# Reading a Helical Minibinder Against a Methionine Sulfoxide Reductase, One Mutation at a Time

The target was peptide-methionine (R)-S-oxide reductase from an arthropod, an enzyme that repairs oxidized methionine; the sequence shown may be one domain of it. The binder was a 67-residue minibinder.

Target: MATSFVVDRENLKQRLTNLQYNVTQNGYTEEPFTGEYNNCNDGGIYSCIVCEQQLFTSETKYESGCGWPAFFDSLDMNKLCFKPDYKKAPRIRTEITCAKCDAHLGHLFENGPKPTGKRYCINSASLKFERFPQQHS

Starting binder: MEELEQRLDAAEDIMEYALERRRRLRRRRRRRGARGGRSAAERRIARLVRRVLRDISRLIARLQRQQ

Computed backbone of the complex, before any changes:
Amino acid sequence: MATSFVVDRENLKQRLTNLQYNVTQNGYTEEPFTGEYNNCNDGGIYSCIVCEQQLFTSETKYESGCGWPAFFDSLDMNKLCFKPDYKKAPRIRTEITCAKCDAHLGHLFENGPKPTGKRYCINSASLKFERFPQQHS
Amino acid sequence: MEELEQRLDAAEDIMEYALERRRRLRRRRRRRGARGGRSAAERRIARLVRRVLRDISRLIARLQRQQ
């Protein structure tokens, strides 16, 4: 189905928390060490909280010590947009947004671990996590 | 070694966030004309700064043991 995703901001304000809305729609950064998924080690998939596009797997999540969830790779780079961010000049950062709905996710750094050397530093407030099925009864 | 240096860089990013946030909170208080002590947000930022300094100290000590 060849459809564009339309963001209804009034609907978003009603279903998202203020933090989720401000992070994804206004580019805020959540306070470090407070995010729901900062210390999450469960197996599963992280999706965009706005449009539910799958973005990262738990298998690429690692402990960076940066205070935000960090991934060394994405599920599919075509599902992300990368934009220069000049707000901290002369330090130039690379902003990451969701390719489907343009929600702000976080920033890309080149100081990550092997094999990619990349650190996708992502706000928990931009993500929805779905655990893999457990087999314990 | 490479992991420790990456973690030190991340700690410096957290410090930059904390100092910028503190500047904004102080500026906002001046615009409101507030004269009281630190707000809850300012206290949270002070705690974040102390945490980051401890983490940096631990990371530096680990790097020195690897020399």
């Amino acid at each position: 189905m060849a459809t564009s995703f339309v963001v209804d901001r009034e609907n978003l304000k009603q279903r998202l928390t203020n933090l989720q809305y401000n992070v994804t729609q206004n580019g805020y950064t959540e306070e470090p060490f407070t995010g729901e998924y900062n210390n999450c080690n469960d197996g599963g998939i992280y999706s965009c909280i706005v449009c539910e596009q799958q973005l990262f797997t738990s298998e690429t999540k690692y402990e960076s010590g940066c205070g935000w969830p960090a991934f060394f790779d994405s599920l599919d780079m075509n599902k992300l947009c990368f934009k220069p961010d000049y707000k901290k000049a002369p330090r130039i950062r690379t902003e990451i947004t969701c390719a489907k709905c343009d929600a702000h996710l976080g920033h890309l750094f080149e100081n990550g671990p092997k094999p990619t050397g990349k650190r996708y530093c992502i706000n928990s407030a931009s993500l929805k996590f779905e655990r893999f099925p457990q087999q314990h009864s | 070694m490479e992991e420790l240096e990456q973690r030190l860089d991340a700690a410096e990013d957290i410090m930059e966030y904390a100092l910028e946030r503190r500047r904004r909170l102080r500026r906002r208080r001046r615009r409101r004309g507030a004269r009281g002590g630190r707000s809850a947000a300012e206290r949270r930022i002070a705690r974040l700064v102390r945490r980051v300094l401890r983490d940096i100290s631990r990371l530096i000590a680990r790097l020195q043991r690897q020399q």

The site combined several kinds of chemistry. Its loops carried target residues Y28, T29, E30, E31, P32, F33, S64, G65, C66, W68, K88, R91 and N111, and its strands carried R93, F109 and R119. Acidic residues therefore sat at one part of the surface, basic ones at another, with aromatic and other greasy side chains among them.

Every structure and every binding outcome in this talk was computed, by a structure prediction model that scored the interface, and none was measured. Each design was compared with the parent, meaning the best design so far. The first parent was the starting binder, for which the model did not settle on a trustworthy pose, so its contacts could not be read.

## Design 1: R to A at position 62

R62 lay in the binder's second helix. The mutation removed a long, positively charged side chain and left a small, neutral one. With no dependable pose for the parent, no target contact could be assigned to R62.

The design was predicted to bind about as well as the parent, which stayed in place. A62 had no readable contacts either, so the contacts offered no explanation.

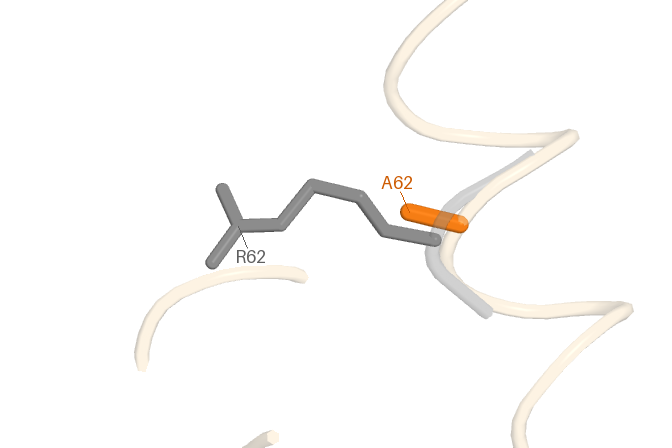
R62A on the binder, with the old side chain gray and the new one orange; target residues are colored blue in these close-ups, but none is close enough to be drawn here, and the old binder is laid onto the new pose. Here and below, any dashes link polar atoms that lie close in one sampled model; some don't hold up in repeat predictions, and the text doesn't count them.

## Design 2: D to V at position 9, E to F at position 20

Both positions were in the first helix, and both mutations replaced an acid with a hydrophobic residue. Neither old residue had a contact that could be read.

Again the prediction was level with the parent, and the mutations were not kept. V9 now made slight contact with the target's N111 and R119, while F20 held no lasting contact. Such thin contacts fit a result that hardly moved.

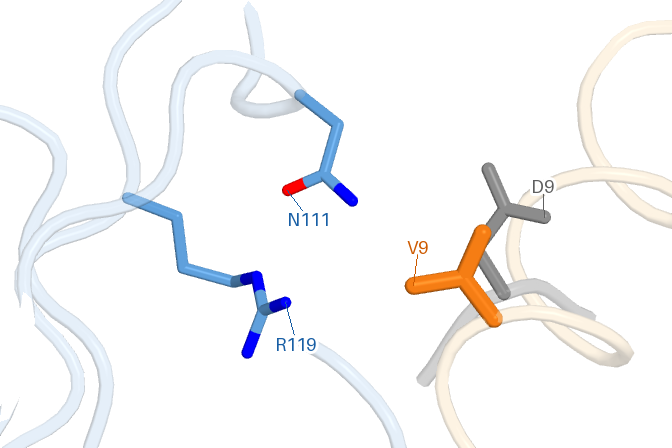
D9V on the binder, with target residues N111 and R119.

## Design 3: A to R at position 10, I to F at position 14

These first-helix mutations added bulk at two positions one turn apart, with a positive charge at 10 and an aromatic ring at 14. The parent's contacts there were still unknown.

This design was a poorer predicted binder, and the parent stayed. The new residues had no dependable pose, so the contacts could not say which mutation did the harm, or how.

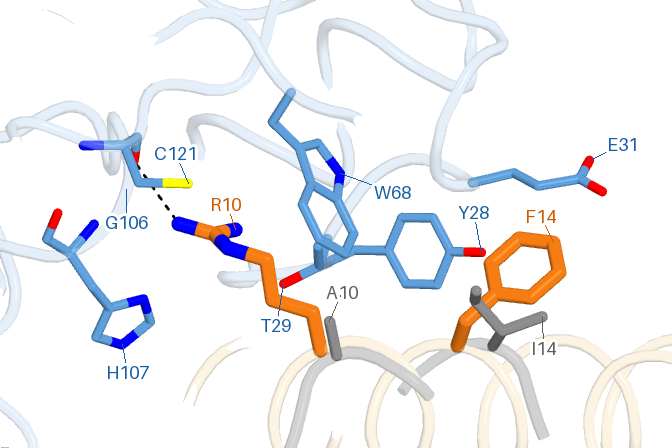
I14F and A10R on the binder, with target residues including Y28, T29, E31 and W68; the old binder is laid onto the new pose.

## Design 4: Q to N at position 6, A to N at position 10, E to D at position 16

All three mutations fell in the first helix. Positions 6 and 16 kept their chemistry but lost one carbon of length, while position 10 gained a polar amide. None of the old residues had readable contacts.

The trio was computed to be favorable, and it became the new parent. N6 lightly touched the target's N111. N10 hydrogen-bonded to the backbone of S64 and packed against C66. D16 packed against K88 and formed a salt bridge with R91. An acid facing basic residues is sensible chemistry, but the three mutations came together, so the gain cannot be assigned to any one of them.

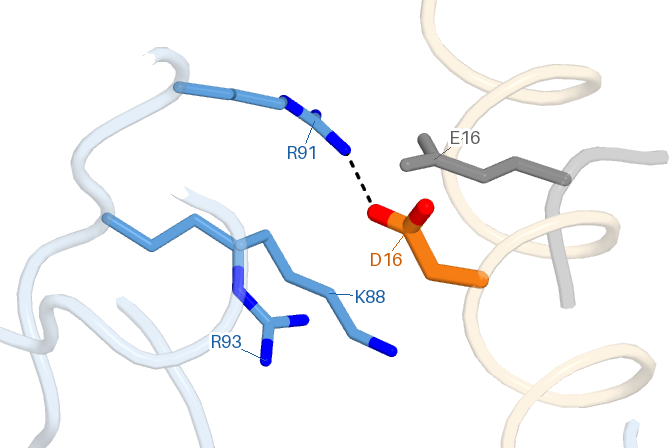
E16D on the binder, with target residues K88, R91 and R93.

## Design 5: E to A at position 12

With a pose to read, single positions could be examined. E12, in the first helix, made only slight contact with the target's R91. Alanine removed its charge and most of its length.

The result was a poorer predicted binder, and E12 was retained. No dependable pose remained for A12. The likely reason is the loss of a negative charge near a positive one, even though the modelled contact was small.

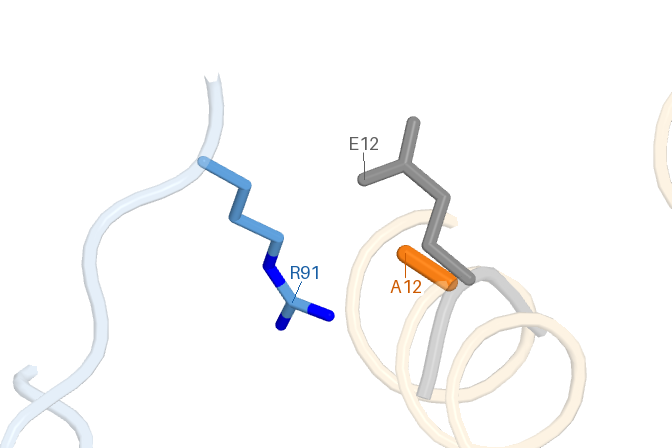
E12A on the binder, with target residue R91.

## Design 6: R to Y at position 24

R24, further along the first helix, packed against the target's Y28. The mutation exchanged a long, charged side chain for an aromatic one.

It was computed to be unfavorable, so the parent kept its arginine. Y24 had no dependable contacts. One tyrosine could in principle pack against another, so the old contact alone does not explain the loss.

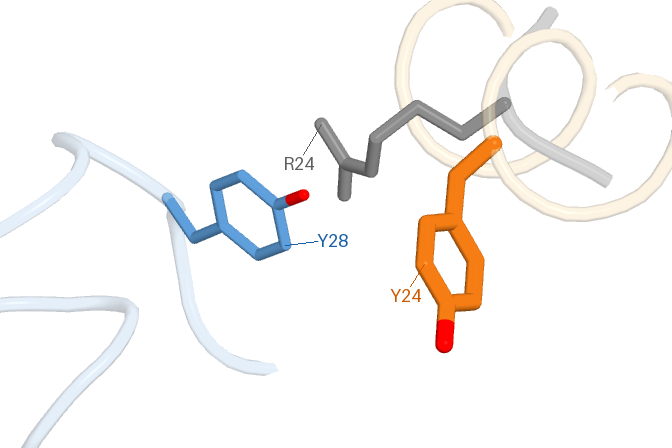
R24Y on the binder, with target residue Y28; the variant is laid onto the earlier design's pose.

## Design 7: Y to K at position 17

Y17, in the first helix, had the widest reach seen so far, packing against the target's T29, E30, E31, P32 and W68. Lysine offered a positive charge next to two glutamates but gave up the aromatic ring.

This was a much poorer predicted binder, and Y17 stayed. The model found no dependable pose for K17. Charge attraction evidently did not make up for the ring, which suggests that broad aromatic packing mattered more here.

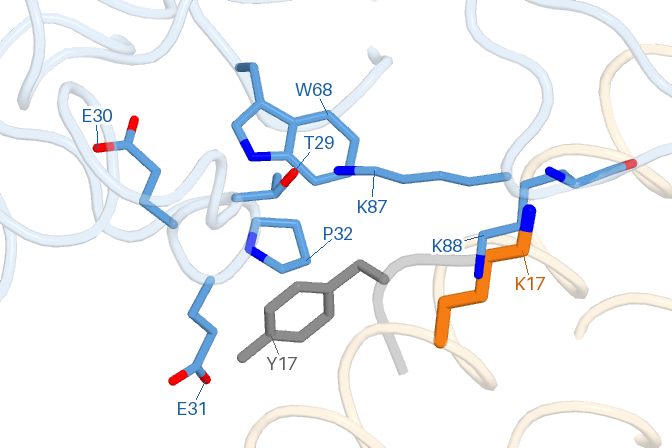
Y17K on the binder, with target residues including T29, E30, E31, P32 and W68; the variant is laid onto the earlier design's pose.

## Design 8: E to L at position 12, Y to M at position 17

E12 had its slight contact with R91, and Y17 its broad packing from T29 to W68. Both replacements were hydrophobic, and neither was aromatic or charged.

The pair was computed to be strongly unfavorable, and the parent stood. Neither new residue had contacts that could be trusted. Methionine is greasy and flexible but has no ring, so the result is consistent with a need for an aromatic at 17, though L12 may have shared in the damage.

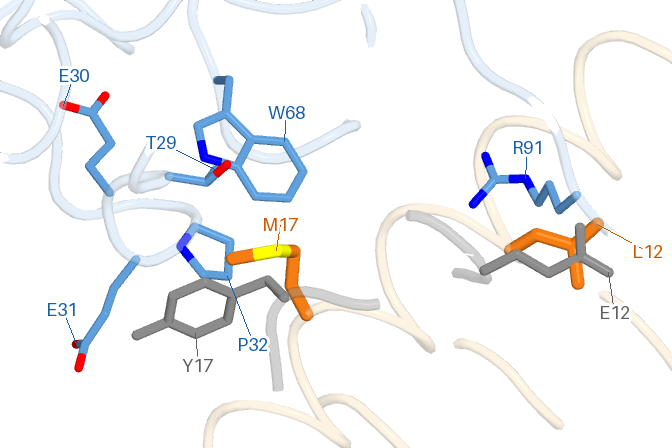
Y17M and E12L on the binder, with target residues including E30, E31, W68 and R91.

## Design 9: N to A at position 10, D to L at position 13, R to L at position 23

All three were first-helix positions. N10 hydrogen-bonded to the backbone of S64 and packed against C66. D13 formed salt bridges with R91 and R119 and packed against F109. R23 had no lasting target contact.

Predicted binding was poorer, and none of the mutations was carried forward. The pose was no longer dependable. Losing the acid that faced two arginines is a plausible cause, but the trio does not separate it from the loss of N10.

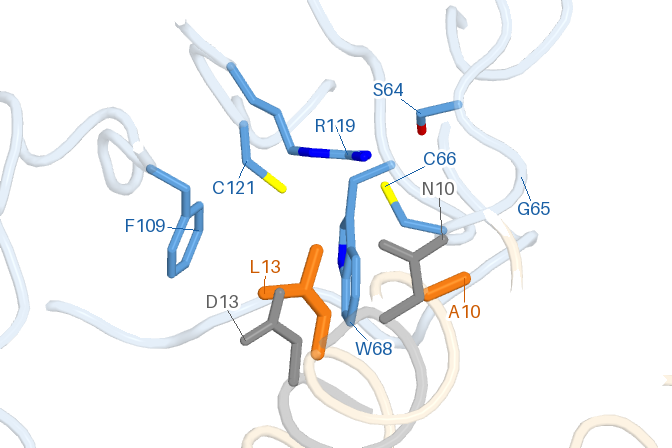
D13L and N10A on the binder, with target residues including S64, C66, F109 and R119.

## Design 10: D to N at position 13, E to D at position 20, R to V at position 44

D13 again faced R91, R119 and F109. E20, in the first helix, formed a salt bridge with K88, and R44, in the second helix, formed one with E31. The mutations removed the charge at 13 and 44 but kept it at 20.

Here the predicted binding fell far below the parent's, so the parent was unchanged. No new contacts could be read. Two charged partners had been neutralized together, a likely source of trouble, although their shares cannot be divided.

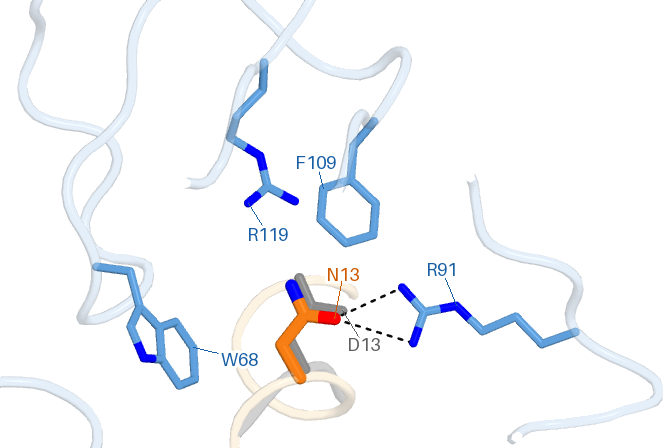
D13N on the binder, with target residues W68, R91, F109 and R119.

## Design 11: I to V at position 14

I14, in the first helix, packed against the target's P32, F33 and W68. Valine is also hydrophobic but is one carbon smaller.

Even this small trim made a poorer predicted binder, and isoleucine was kept. V14 had no dependable pose. The likely reason is that valine had less surface to offer the greasy target residues.

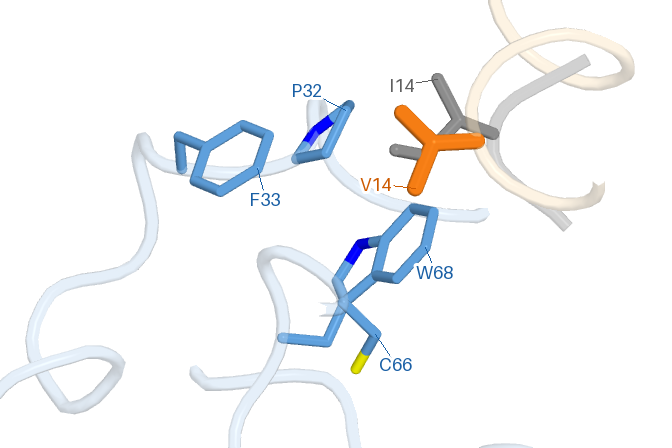
I14V on the binder, with target residues P32, F33, C66 and W68.

## Design 12: N to A at position 10

This mutation tested N10 by itself. Its side chain hydrogen-bonded to the backbone of S64, and it packed against C66.

Alanine was computed to be unfavorable, and N10 remained in the parent. A10 had no readable contacts. Alanine's side chain cannot form a hydrogen bond, which probably accounts for at least part of the loss.

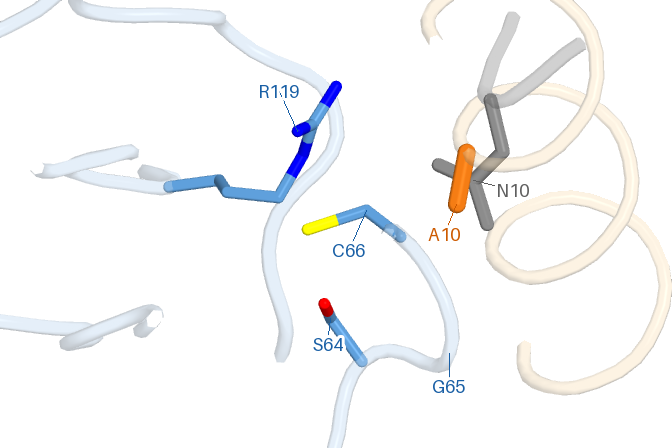
N10A on the binder, with target residues S64, G65, C66 and R119.

## Design 13: N to S at position 6

N6, near the start of the first helix, made only slight contact with the target's N111. Serine kept some polarity but was shorter and had no amide.

The design was a poorer predicted binder, and the parent did not change. S6 had no dependable contacts. Its shorter reach toward N111 is a reasonable suspect, though the original contact was slim.

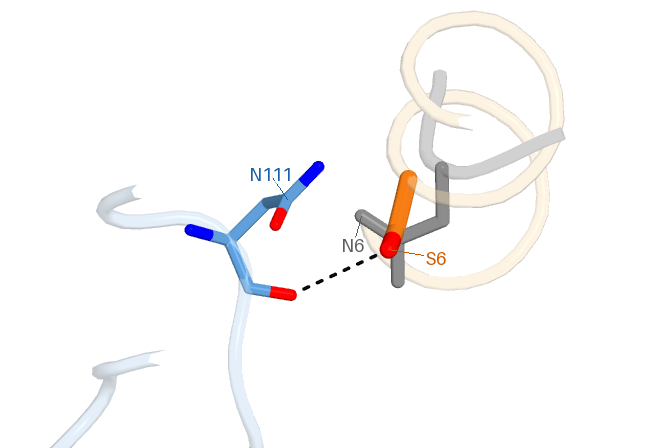
N6S on the binder, with target residue N111.

## Design 14: N to Q at position 10, Y to N at position 17, R to I at position 24

N10 held S64 and C66, Y17 packed broadly from T29 to W68, and R24 packed against Y28. Three contacting residues of the first helix were changed at once.

The trio was a much poorer predicted binder, and all three mutations were dropped. The pose could not be trusted. Replacing the tyrosine with a small polar residue probably hurt, but the design does not isolate that effect.

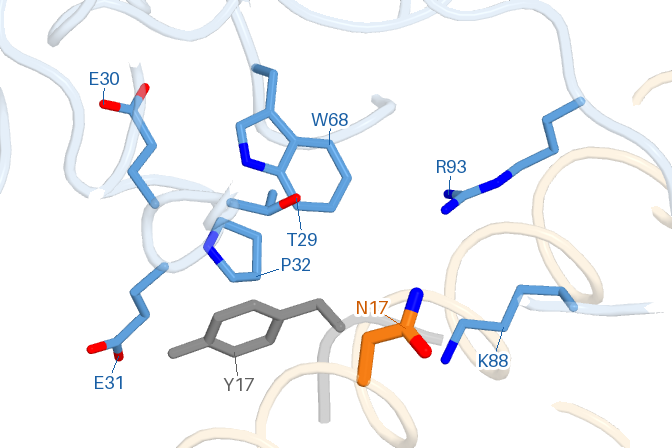
Y17N on the binder, with target residues including T29, E30, E31, P32 and W68; the variant is laid onto the earlier design's pose.

## Design 15: D to Y at position 13, D to V at position 16, R to T at position 44

D13 had salt bridges with R91 and R119 and packed against F109. D16 had a salt bridge with R91 and packed against K88. R44 paired with E31 from the second helix. All three replacements were uncharged.

The mutations were together computed to be strongly unfavorable, so the parent held. No replacement had a dependable contact. The shared feature was the loss of charges that complemented the target's, which is the likeliest reason.

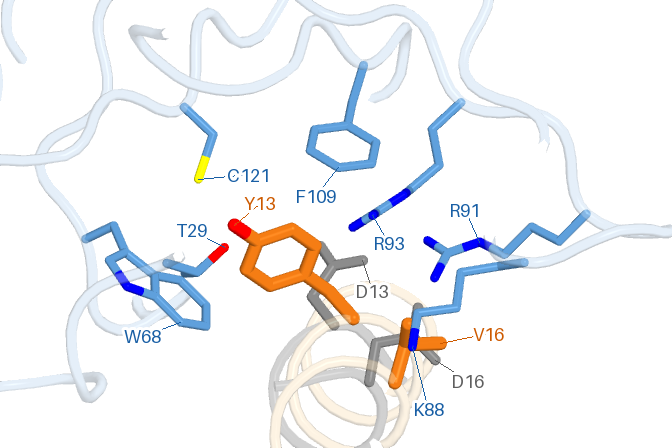
D13Y and D16V on the binder, with target residues including W68, K88, R91 and F109; the variant is laid onto the earlier design's pose.

## Design 16: D to F at position 16, R to E at position 28

D16 had its salt bridge with R91 and its packing against K88. R28, late in the first helix, had no lasting target contact. One mutation exchanged an acid for a ring, and the other reversed a charge.

This pair was a poorer predicted binder, and the parent carried on. Neither new residue could be placed with confidence. Loss of the acid beside K88 and R91 is the simpler explanation, but R28E cannot be excluded.

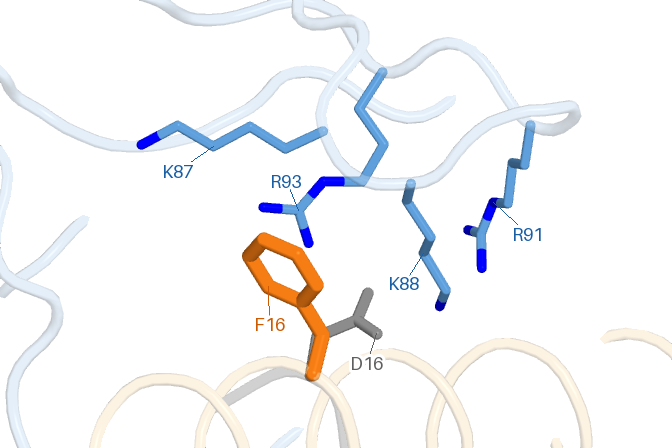
D16F on the binder, with target residues K87, K88, R91 and R93.

## Design 17: D to Q at position 9

D9, in the first helix, hydrogen-bonded to the target's N111. Glutamine was one carbon longer and neutral, but still polar.

The single mutation gave a much better predicted binder and became part of the new parent. Q9 packed against N111. A longer, uncharged amide may suit this neutral neighbor, but so modest a change in contact does not explain so large a gain.

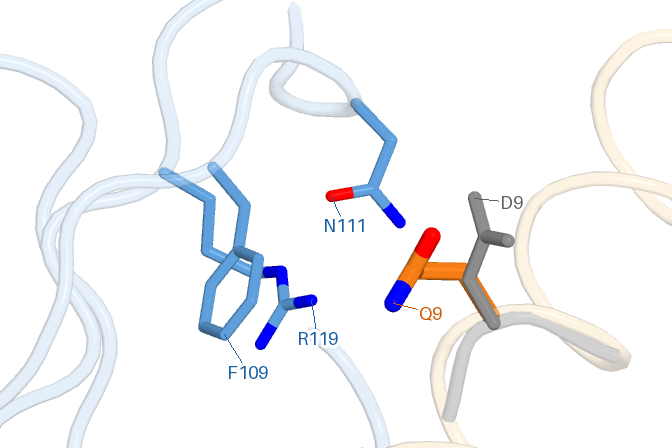
D9Q on the binder, with target residues F109, N111 and R119.

## Design 18: E to Q at position 5, E to D at position 20

In this parent, E5 had no lasting target contact, and E20 touched K88 only slightly. Both sat in the first helix. The first mutation removed a charge, and the second kept it on a shorter side chain.

The pair was a better predicted binder, and both mutations were carried forward. Q5 still had no lasting contact, while D20 formed a salt bridge with K88. That opposite-charge pairing is a plausible contributor, though Q5 was never tested separately.

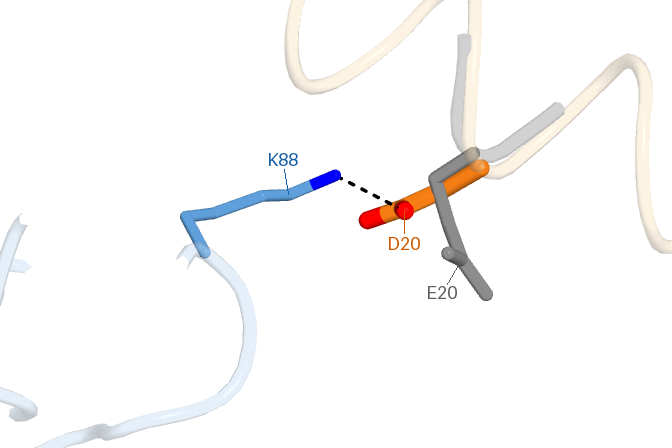
E20D on the binder, with target residue K88.

## Design 19: D to Q at position 13, G to R at position 37

D13 now packed against W68 and F109 and formed a salt bridge with R119. G37, in the loop, had no lasting target contact. The mutations replaced an acid with a neutral amide and a glycine with a long, basic residue.

Predicted binding was about equal to the parent's, so neither mutation was kept. Q13 still packed against W68 and F109, with a hydrogen bond to R119 in place of the salt bridge. Q9 gained a hydrogen bond to N111, and R37 made no lasting contact. The retained contacts may explain the level result.

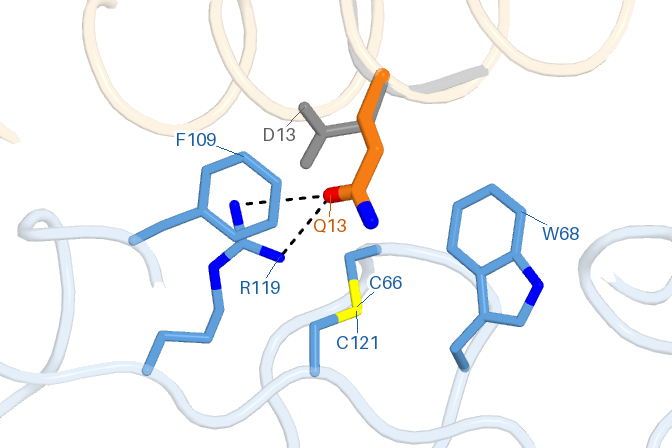
D13Q on the binder, with target residues including W68, F109 and R119.

## The best design

The overall best was design 18, a much better predicted binder than the starting design. It carried E5Q, Q6N, D9Q, A10N, E16D and E20D.

Final binder: MEELQNRLQNAEDIMDYALDRRRRLRRRRRRRGARGGRSAAERRIARLVRRVLRDISRLIARLQRQQ

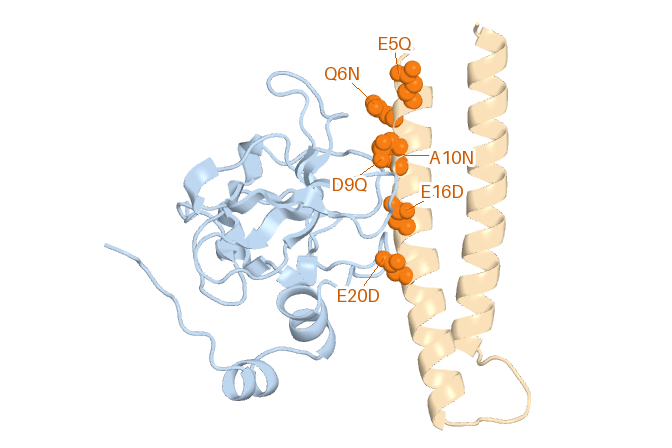
The whole final complex, with the target pale blue, the binder pale orange, and the side chains that differ from the start shown as orange spheres.

## What this target wants from a binder

The predictions favor a first helix that carries most of the interface. At its center they favor tyrosine at 17, packed against the target's T29, E30, E31, P32 and W68. Lysine alone was much worse there, and methionine and asparagine appeared only in failing combinations. Isoleucine at 14 serves P32, F33 and W68, and even valine was predicted to be poorer.

Around that core, the predictions favor acids facing the target's basic residues. D16 meets K88, R91 and R93, and D20 meets K88. The uncharged replacements at 16 fared worse, but always alongside other mutations. E12 also appears worth keeping, since alanine alone was unfavorable. D13 meets R119, W68 and F109; glutamine was tolerated there in one pair, while leucine, asparagine and tyrosine appeared in poorer groups.

Toward the start of the helix, small or medium amides are favored: N6 and Q9 near N111, and N10 at the backbone of S64. Alanine at 10 and serine at 6 were each poorer alone. At the other end, R24 packs against Y28 and was preferred to tyrosine. From the second helix, R44 pairs with E31, though its replacements were tested only in groups.

The predictions therefore advise against trimming the greasy core, removing the ring at 17, or neutralizing several charged partners at once.